Client: The target is 3-hydroxyacyl-[acyl-carrier-protein] dehydratase FabZ from Clostridioides difficile.

Target sequence: MLNIDEIKKLIPHRYPFLLVDKITELEVGKRAVGIKNVTVNEPFFQGHFPEYPLMPGVLIVEALAQVCGVAMMSVEENKGKLGVFAGIDKVRIKREVRPGDTLTMEVEMTTLRKNIAKADAKAYVGEELVCKGELMFALVEK

Starting minibinder: SNGLEITPEEAREIVEMVREYAKREGKEFEVVKIRLGNYLLIFPIVYDPEEDTQKIYRPVRKLN

Structure prediction before any mutation:
Amino acid sequence: MLNIDEIKKLIPHRYPFLLVDKITELEVGKRAVGIKNVTVNEPFFQGHFPEYPLMPGVLIVEALAQVCGVAMMSVEENKGKLGVFAGIDKVRIKREVRPGDTLTMEVEMTTLRKNIAKADAKAYVGEELVCKGELMFALVEK
Amino acid sequence: SNGLEITPEEAREIVEMVREYAKREGKEFEVVKIRLGNYLLIFPIVYDPEEDTQKIYRPVRKLN
Repeated sequence: MLNIDEIKKLIPHRYPFLLVDKITELEVGKRAVGIKNVTVNEPFFQGHFPEYPLMPGVLIVEALAQVCGVAMMSVEENKGKLGVFAGIDKVRIKREVRPGDTLTMEVEMTTLRKNIAKADAKAYVGEELVCKGELMFALVEK
Repeated sequence: SNGLEITPEEAREIVEMVREYAKREGKEFEVVKIRLGNYLLIFPIVYDPEEDTQKIYRPVRKLN
């Protein structure tokens, strides 16, 4: 369980880039579940779209990456390393996300090879799957 | 922060690298731009028409 103050100690993202309000489940280095409340006042709704507020799918992906970053940066062995988010592959966007929705974001580490880490990522609104894909990170020494 | 601010030229170079990768793989390239405060987030995207999936790369951030 991590509140926003604890999240900010693990990842460098700040307003308006920080897209995770809370971590509700954490298995260090293995799995995390995070929450983002999507409100009418999100800065990305200014241009997307004035007549129809719709959370960009690319920002749902960014939020998933931040949840994974928390899981990775909570590992003691990763102290002194940087987890560089490279991208998300095999992405499918299944449902619109609009003001009033709460994203539940699940990530689970699946692969560790040399300097590459991968995780399965899924975002939900209630029980509806809205986004899934495979996150990819490079682990580099400072 | 791990998020480095980059120049417009550096942003173009990163986007061009992804575009060249897509061309080599025979896949489709696009860019999505999202305004977020004083920044513009630029997402390079490679679409695989055979799998009907997207690869969305780490966004680059530049100051507007």

Consultant: All structures and binding effects here are model predictions, so experiments might show something different.

Client: What happens when the binder's second strand takes Y to F at position 39, F to E at position 43 and I to V at position 45?

Consultant: A large predicted loss, with no reliable pose. Originally, binder Y39 rests on target F17, F43 covers target V58 and L59, and I45 grazes V58. Putting a charge against that hydrophobic patch is the likeliest problem, though it isn't isolated.

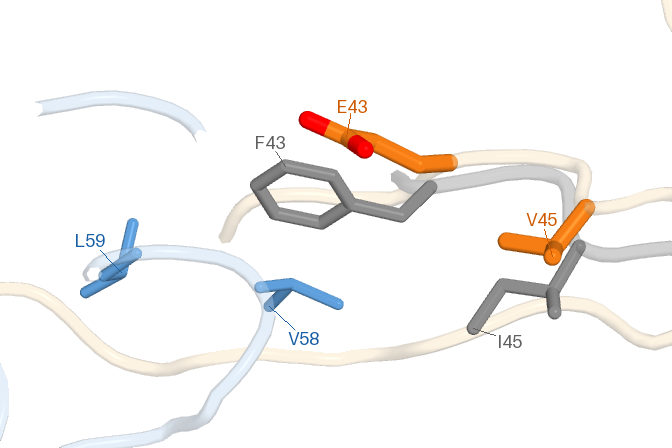
F to E at position 43 and I to V at position 45, overlaid on the earlier pose, with old side chains gray, new ones orange and target V58 and L59 blue. The close-ups each come from a single predicted structure, whose polar contacts are dashed; only those that persist from model to model count as bonds in the text.

Client: And N to V at position 2, L to R at position 36 and Y to H at position 39?

Consultant: Predicted affinity decreases sharply, and the mutant can't be placed confidently. The incumbent's loop residue N2 meets target P12, while its first-strand L36 nestles among target P16, F17, P43 and F44. Arginine probably suits those nonpolar rings poorly.

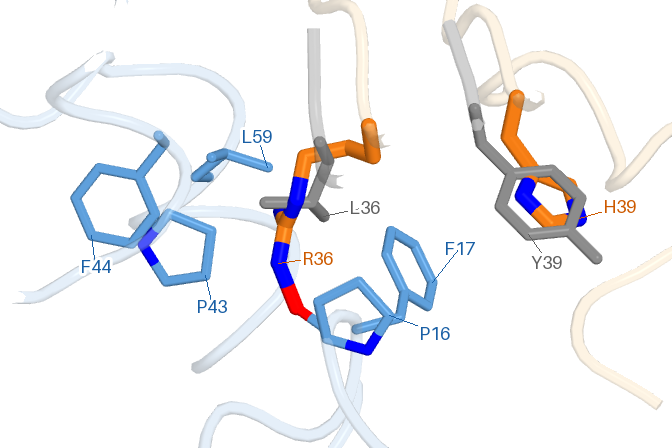
L to R at position 36 and Y to H at position 39, with target P16, F17, P43 and F44.

Client: What about Y to E at position 57 and R to Y at position 58, in the loop after strand three?

Consultant: The predicted loss is large. Binder Y57 only brushes target A86 and G87, but R58 lies against target F85 and A86 and makes a backbone hydrogen bond to A86. Without a trustworthy mutant pose, neither mutation can be singled out.

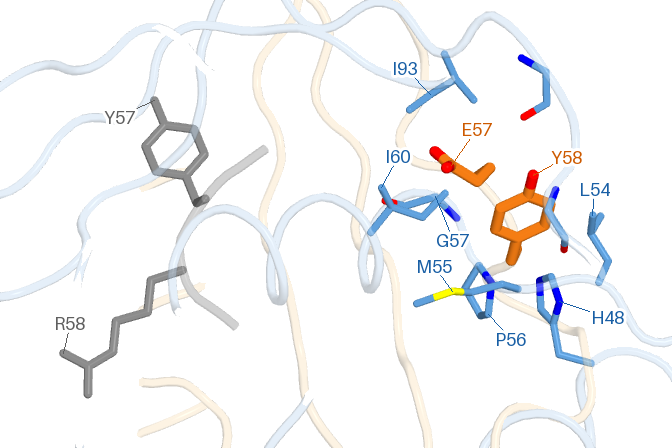
R to Y at position 58 and Y to E at position 57, overlaid on the earlier pose, with target P56, G57 and I93.

Client: Suppose R to Y at position 58 comes with F to L at position 43?

Consultant: Again a large predicted loss, with placement uncertain. Leucine stays hydrophobic but may cover target V58 and L59 less fully than phenylalanine. The tyrosine shared with the previous mutant is also suspect.

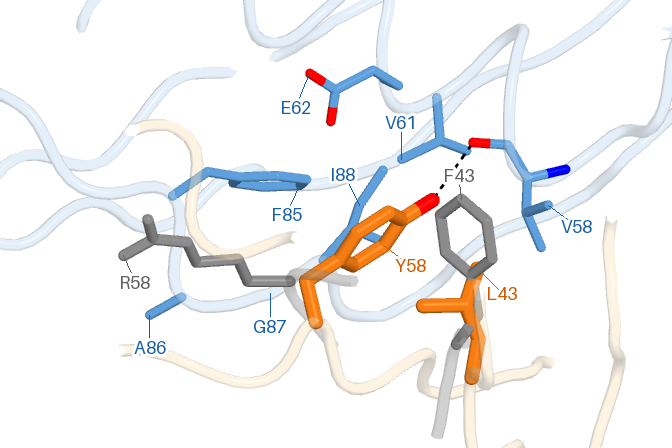
R to Y at position 58 and F to L at position 43, with target V58, E62 and F85.

Client: How about L to F at position 36, Q to E at position 54, Y to F at position 57 and R to M at position 58?

Consultant: Predicted affinity decreases greatly. Binder F36 keeps leucine's partners and adds target L59, while E54 and F57 preserve the earlier contacts. M58 touches target V84 and F85 but lacks the backbone bond to A86, which may outweigh the extra packing.

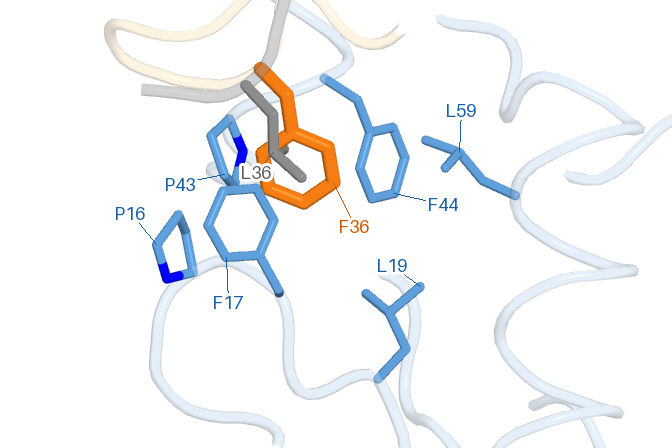
L to F at position 36, with target P16, F17, F44 and L59.

Client: And T to P at position 53 with R to E at position 61?

Consultant: That brings a large predicted loss and no dependable pose. The incumbent's third-strand T53 lies against target K90 and R92, and its fourth-strand R61 against target F17. Proline restricts the backbone and could distort the strand that pairs with the target.

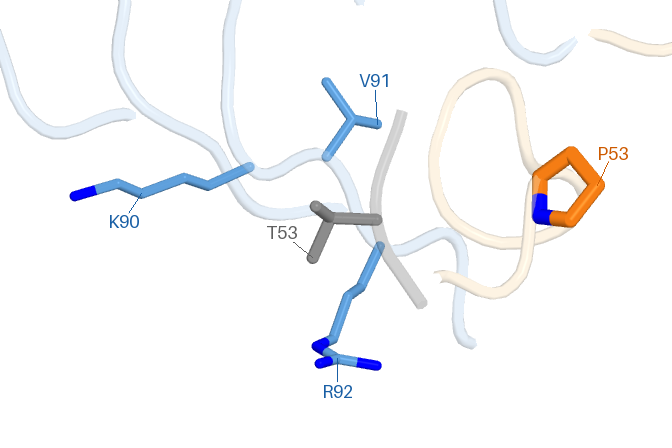
T to P at position 53, overlaid on the earlier pose, with target K90, V91 and R92.

Client: What of D to L at position 52, T to K at position 53 and R to N at position 61?

Consultant: Predicted affinity decreases steeply, leaving the new contacts unclear. Binder D52 originally skims target R92. Lysine at position 53 would bring positive charge near target K90 and R92 just as the neighboring acid disappears, so repulsion is plausible.

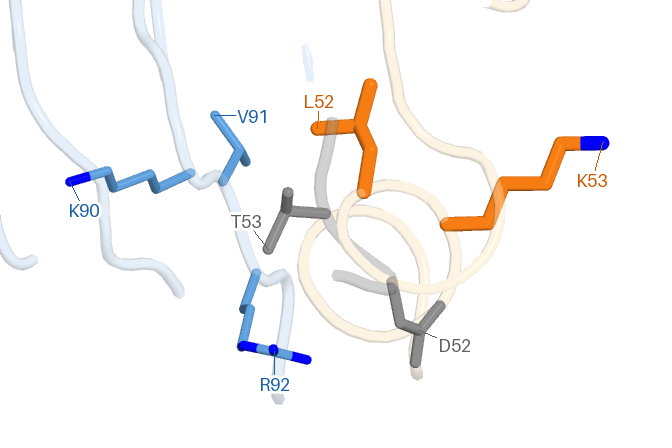
T to K at position 53 and D to L at position 52, overlaid on the earlier pose, with target K90 and R92.

Client: Consider F to Y at position 43, E to D at position 51, K to Y at position 55 and Y to T at position 57.

Consultant: A large predicted loss, without a credible pose. The incumbent's loop residue E51 has a backbone hydrogen bond with target R92, and its K55 sits against target D89. Removing lysine beside that acid may hurt, but the mutations can't be separated.

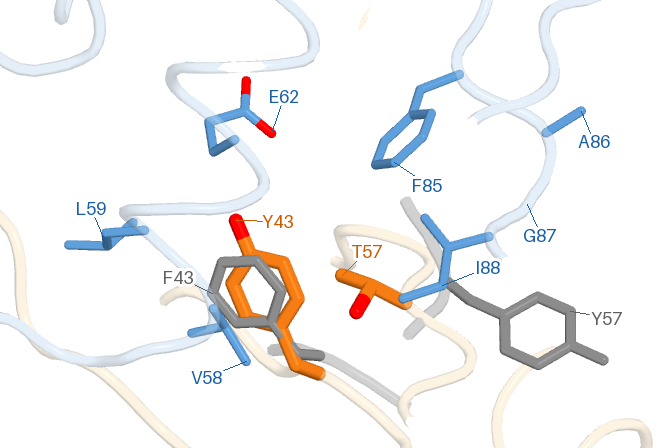
F to Y at position 43 and Y to T at position 57, with target V58, L59 and A86.

Client: What about S to E at position 1, L to I at position 36, Y to D at position 39 and R to A at position 61?

Consultant: Predicted affinity decreases. Binder I36 trades target F44 for L59, and D39 still meets target F17. Binder A61 loses target F17, and E1 loses a faint touch on P12. Poorer coverage of the target's aromatic rings may be responsible.

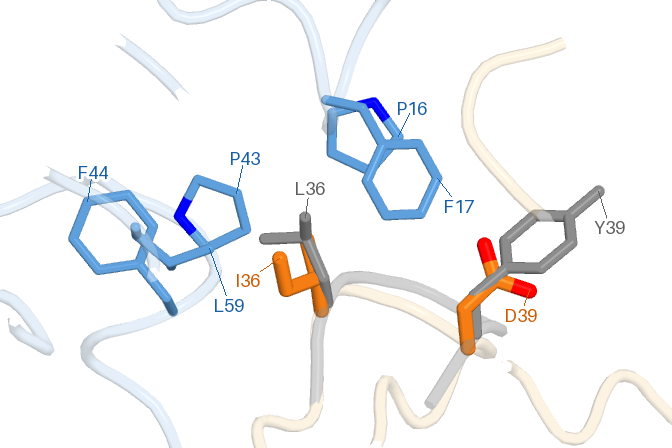
L to I at position 36 and Y to D at position 39, with target F17, F44 and L59.

Client: And I to V at position 34, Q to E at position 54, K to E at position 55 and I to V at position 56?

Consultant: The result is a large predicted loss and an unresolved pose. The incumbent's I34 contacts target P56, V58 and L59, and its I56 contacts target V58, I88 and V91. Smaller valines may underfill this patch, while binder E55 could repel target D89.

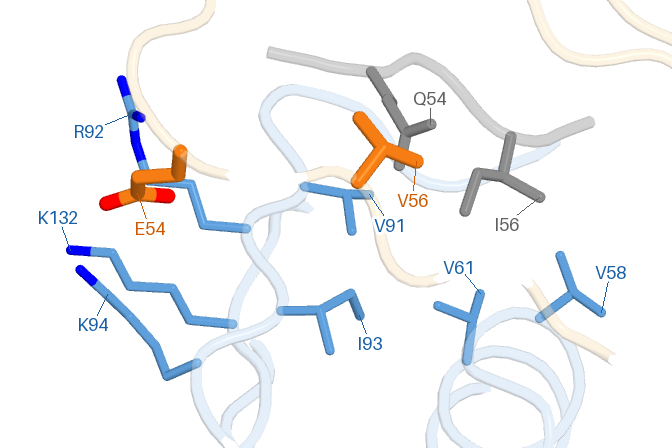
I to V at position 56 and Q to E at position 54, overlaid on the earlier pose, with target V58 and V91.

Client: What follows from F to H at position 43, I to T at position 56 and Y to E at position 57?

Consultant: Predicted affinity decreases drastically, and no convincing arrangement emerges. Binder F43 and I56 both press on target V58, so more polar replacements probably weaken that hydrophobic cluster.

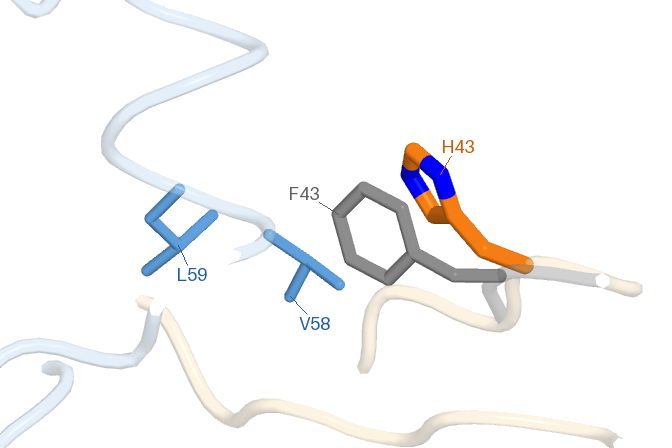
F to H at position 43, overlaid on the earlier pose, with target V58 and L59.

Client: How about I to L at position 6, R to E at position 24, T to P at position 53 and Y to F at position 57?

Consultant: A large predicted loss, in a different pose. Binder L6 now meets target V84, helical E24 forms salt bridges with target R113 and K114, and F57 reaches target G57, V58, V61 and I88. Binder P53 loses target K90 and R92. New contacts in a rearranged complex needn't mean improvement.

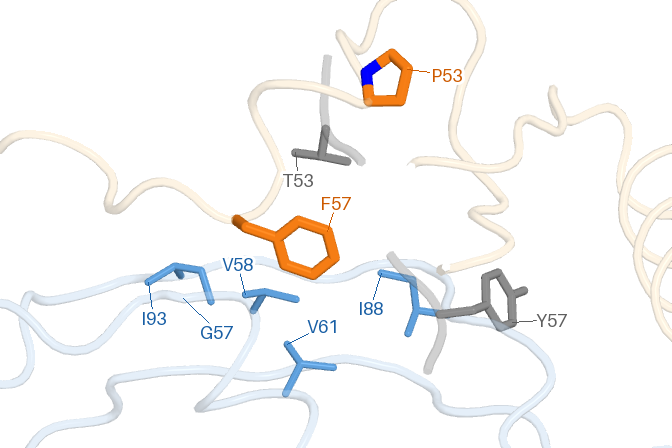
Y to F at position 57 and T to P at position 53, with the old binder overlaid on the new pose and target V58, V61 and I88.

Client: And I to E at position 6 with Q to M at position 54?

Consultant: A predicted gain, making this mutant the incumbent. Binder M54 keeps the third strand's backbone bonds to target K90 and V91 and adds packing against V91, which suits a flexible, nonpolar side chain. Loop position 6 has no stable target contact before or after, but could contribute indirectly.

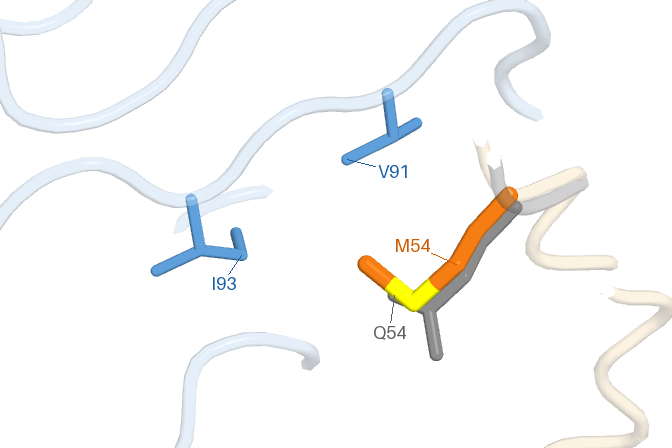
Q to M at position 54, with target V91 and I93.

Client: From there, what about Y to D at position 47 and D to Q at position 52?

Consultant: Predicted affinity decreases sharply, and the pose becomes doubtful. Binder D52 only grazes target R92, and Y47 has no lasting target contact, so the interface doesn't explain this. Aspartate might destabilize the binder's second strand.

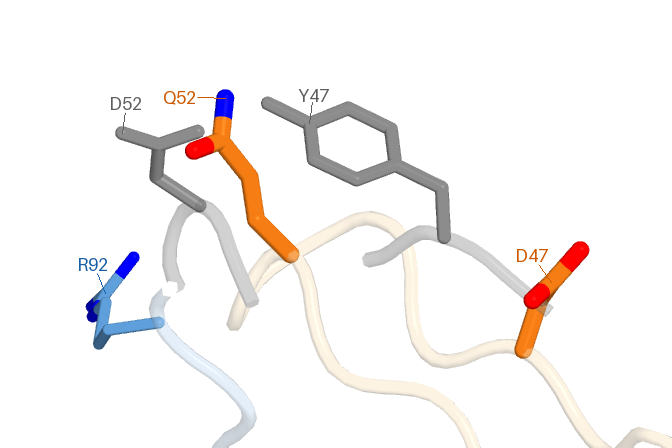
D to Q at position 52 and Y to D at position 47, with target R92.

Client: And M to F at position 54 with R to M at position 61?

Consultant: Predicted affinity is essentially unchanged, so the incumbent stays. Binder F54 retains the backbone bonds but loses packing on target V91, while M61 engages target F17 more fully than arginine does. The effects may cancel.

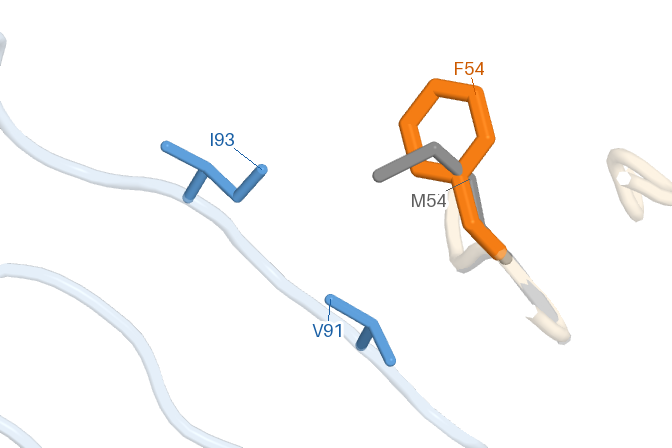
M to F at position 54, with target V91 and I93.

Client: What of G to L at position 37, D to E at position 52, I to V at position 56 and R to E at position 58?

Consultant: A predicted loss. Binder loop residue L37 gains packing on target Y15, P16 and P43, and Y39 and R61 settle against target F17. Binder E52 still skims target R92, and V56 exchanges target V91 for V61. However, E58 loses the backbone bond to target A86 and approaches target E62, where repulsion may outweigh the added packing.

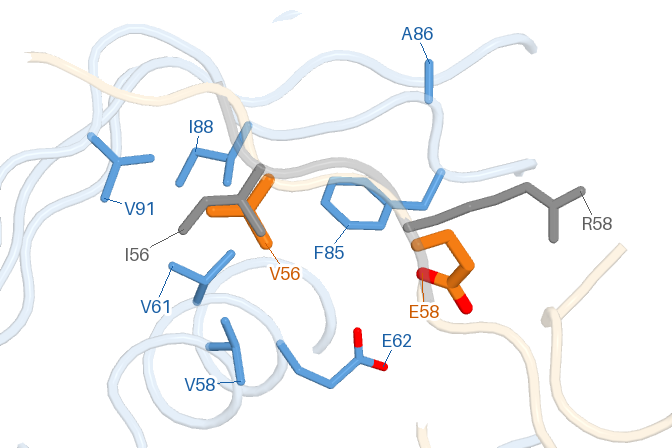
I to V at position 56 and R to E at position 58, with target V58, E62 and F85.

Client: Consider R to K at position 24, E to R at position 30, F to Y at position 43 and D to Q at position 52.

Consultant: Predicted affinity increases, and all four carry forward. Binder Y43 keeps target V58, gives up L59 and hydrogen-bonds to E62, as its added hydroxyl allows. Binder Q52 brushes target V91 and R92; K24 and R30 make no steady contact. Elsewhere, binder Y39, R58 and P59 gain packing on target F17, A86 and F85, respectively. Y43 and Q52 also appear in earlier losing mutants, so context evidently matters.

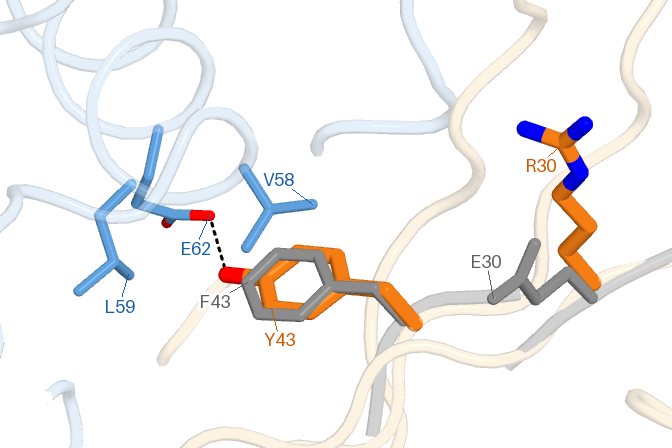
F to Y at position 43 and E to R at position 30, with target V58, L59 and E62.

Client: How about L to Y at position 41, I to L at position 56 and R to H at position 61?

Consultant: The predicted loss is large. Binder Y41, in strand two, still touches target F17, but H61 and Y39 lose it. Binder L56 keeps its backbone bond to target I88 yet shifts from V91 to F85, and L36 adds target L59. Shape seems to matter even between similar hydrophobic side chains, although no mutation is isolated.

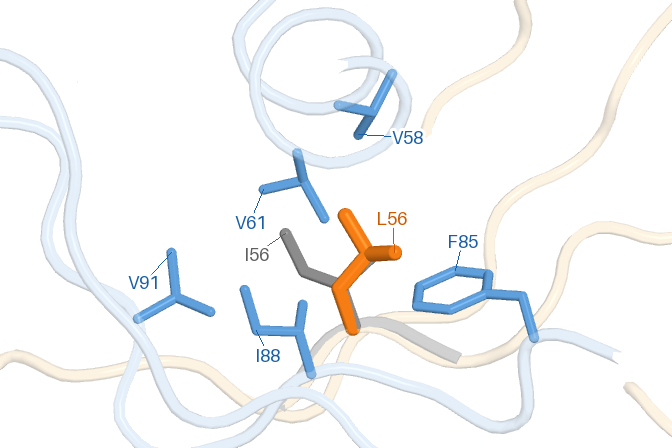
I to L at position 56, with target V58, F85, I88 and V91.

Client: And K to L at position 33, Y to F at position 43 and P to V at position 59?

Consultant: Predicted affinity increases, giving a new incumbent. Binder F43 regains target L59 and surrenders the bond to E62, which now forms a salt bridge with binder R58. Binder L4 gains target P12 and H13, while R58 loses its packing and backbone bond with target A86, and R61 leaves F17. Neither L33 nor V59 steadily contacts the target, whereas P59 meets target F85, so any benefit from them is probably indirect.

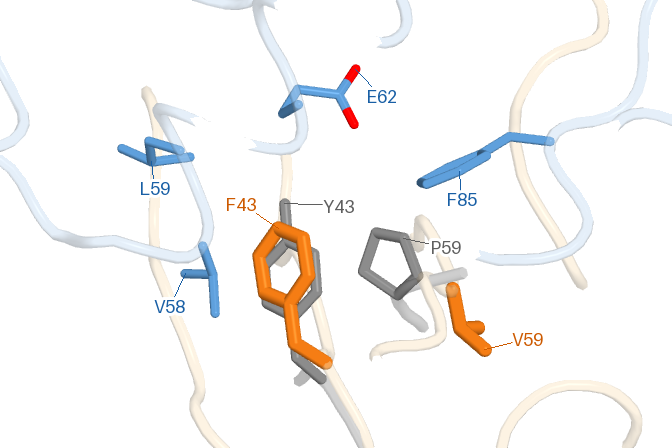
Y to F at position 43 and P to V at position 59, with target V58, L59, E62 and F85.

Client: Which design is best overall?

Consultant: That mutant, with a large predicted gain over the start and a confidently modelled interface.

Its sequence: SNGLEETPEEAREIVEMVREYAKKEGKEFRVVLIRLGNYLLIFPIVYDPEEQTMKIYRVVRKLN

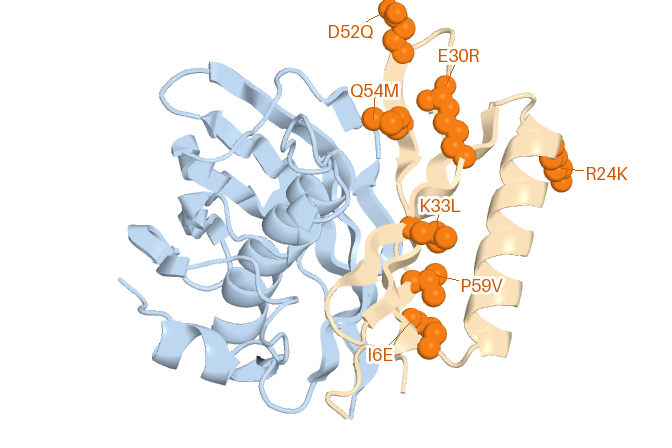
The whole final complex, with the target pale blue, the binder pale orange and side chains that differ from the start as orange spheres.

Client: What does this target want from a binder?

Consultant: The predictions favor closely fitting hydrophobic side chains: binder V32, I34, F43 and I56 around target V58, and binder L4, L36, L41 and V60 around target F17. Position 43 also accommodates tyrosine in the right company. They favor a third strand whose backbone pairs with target I88, K90 and V91, with methionine at position 54 against V91, and an arginine at position 58 near target E62 and F85.

Because mutations come in groups, the warnings are inferences. The predictions discourage charge at binder positions 36 and 43, smaller or reshaped side chains at 56, proline or lysine at 53, and acids at 55 or 58, beside target D89 and E62.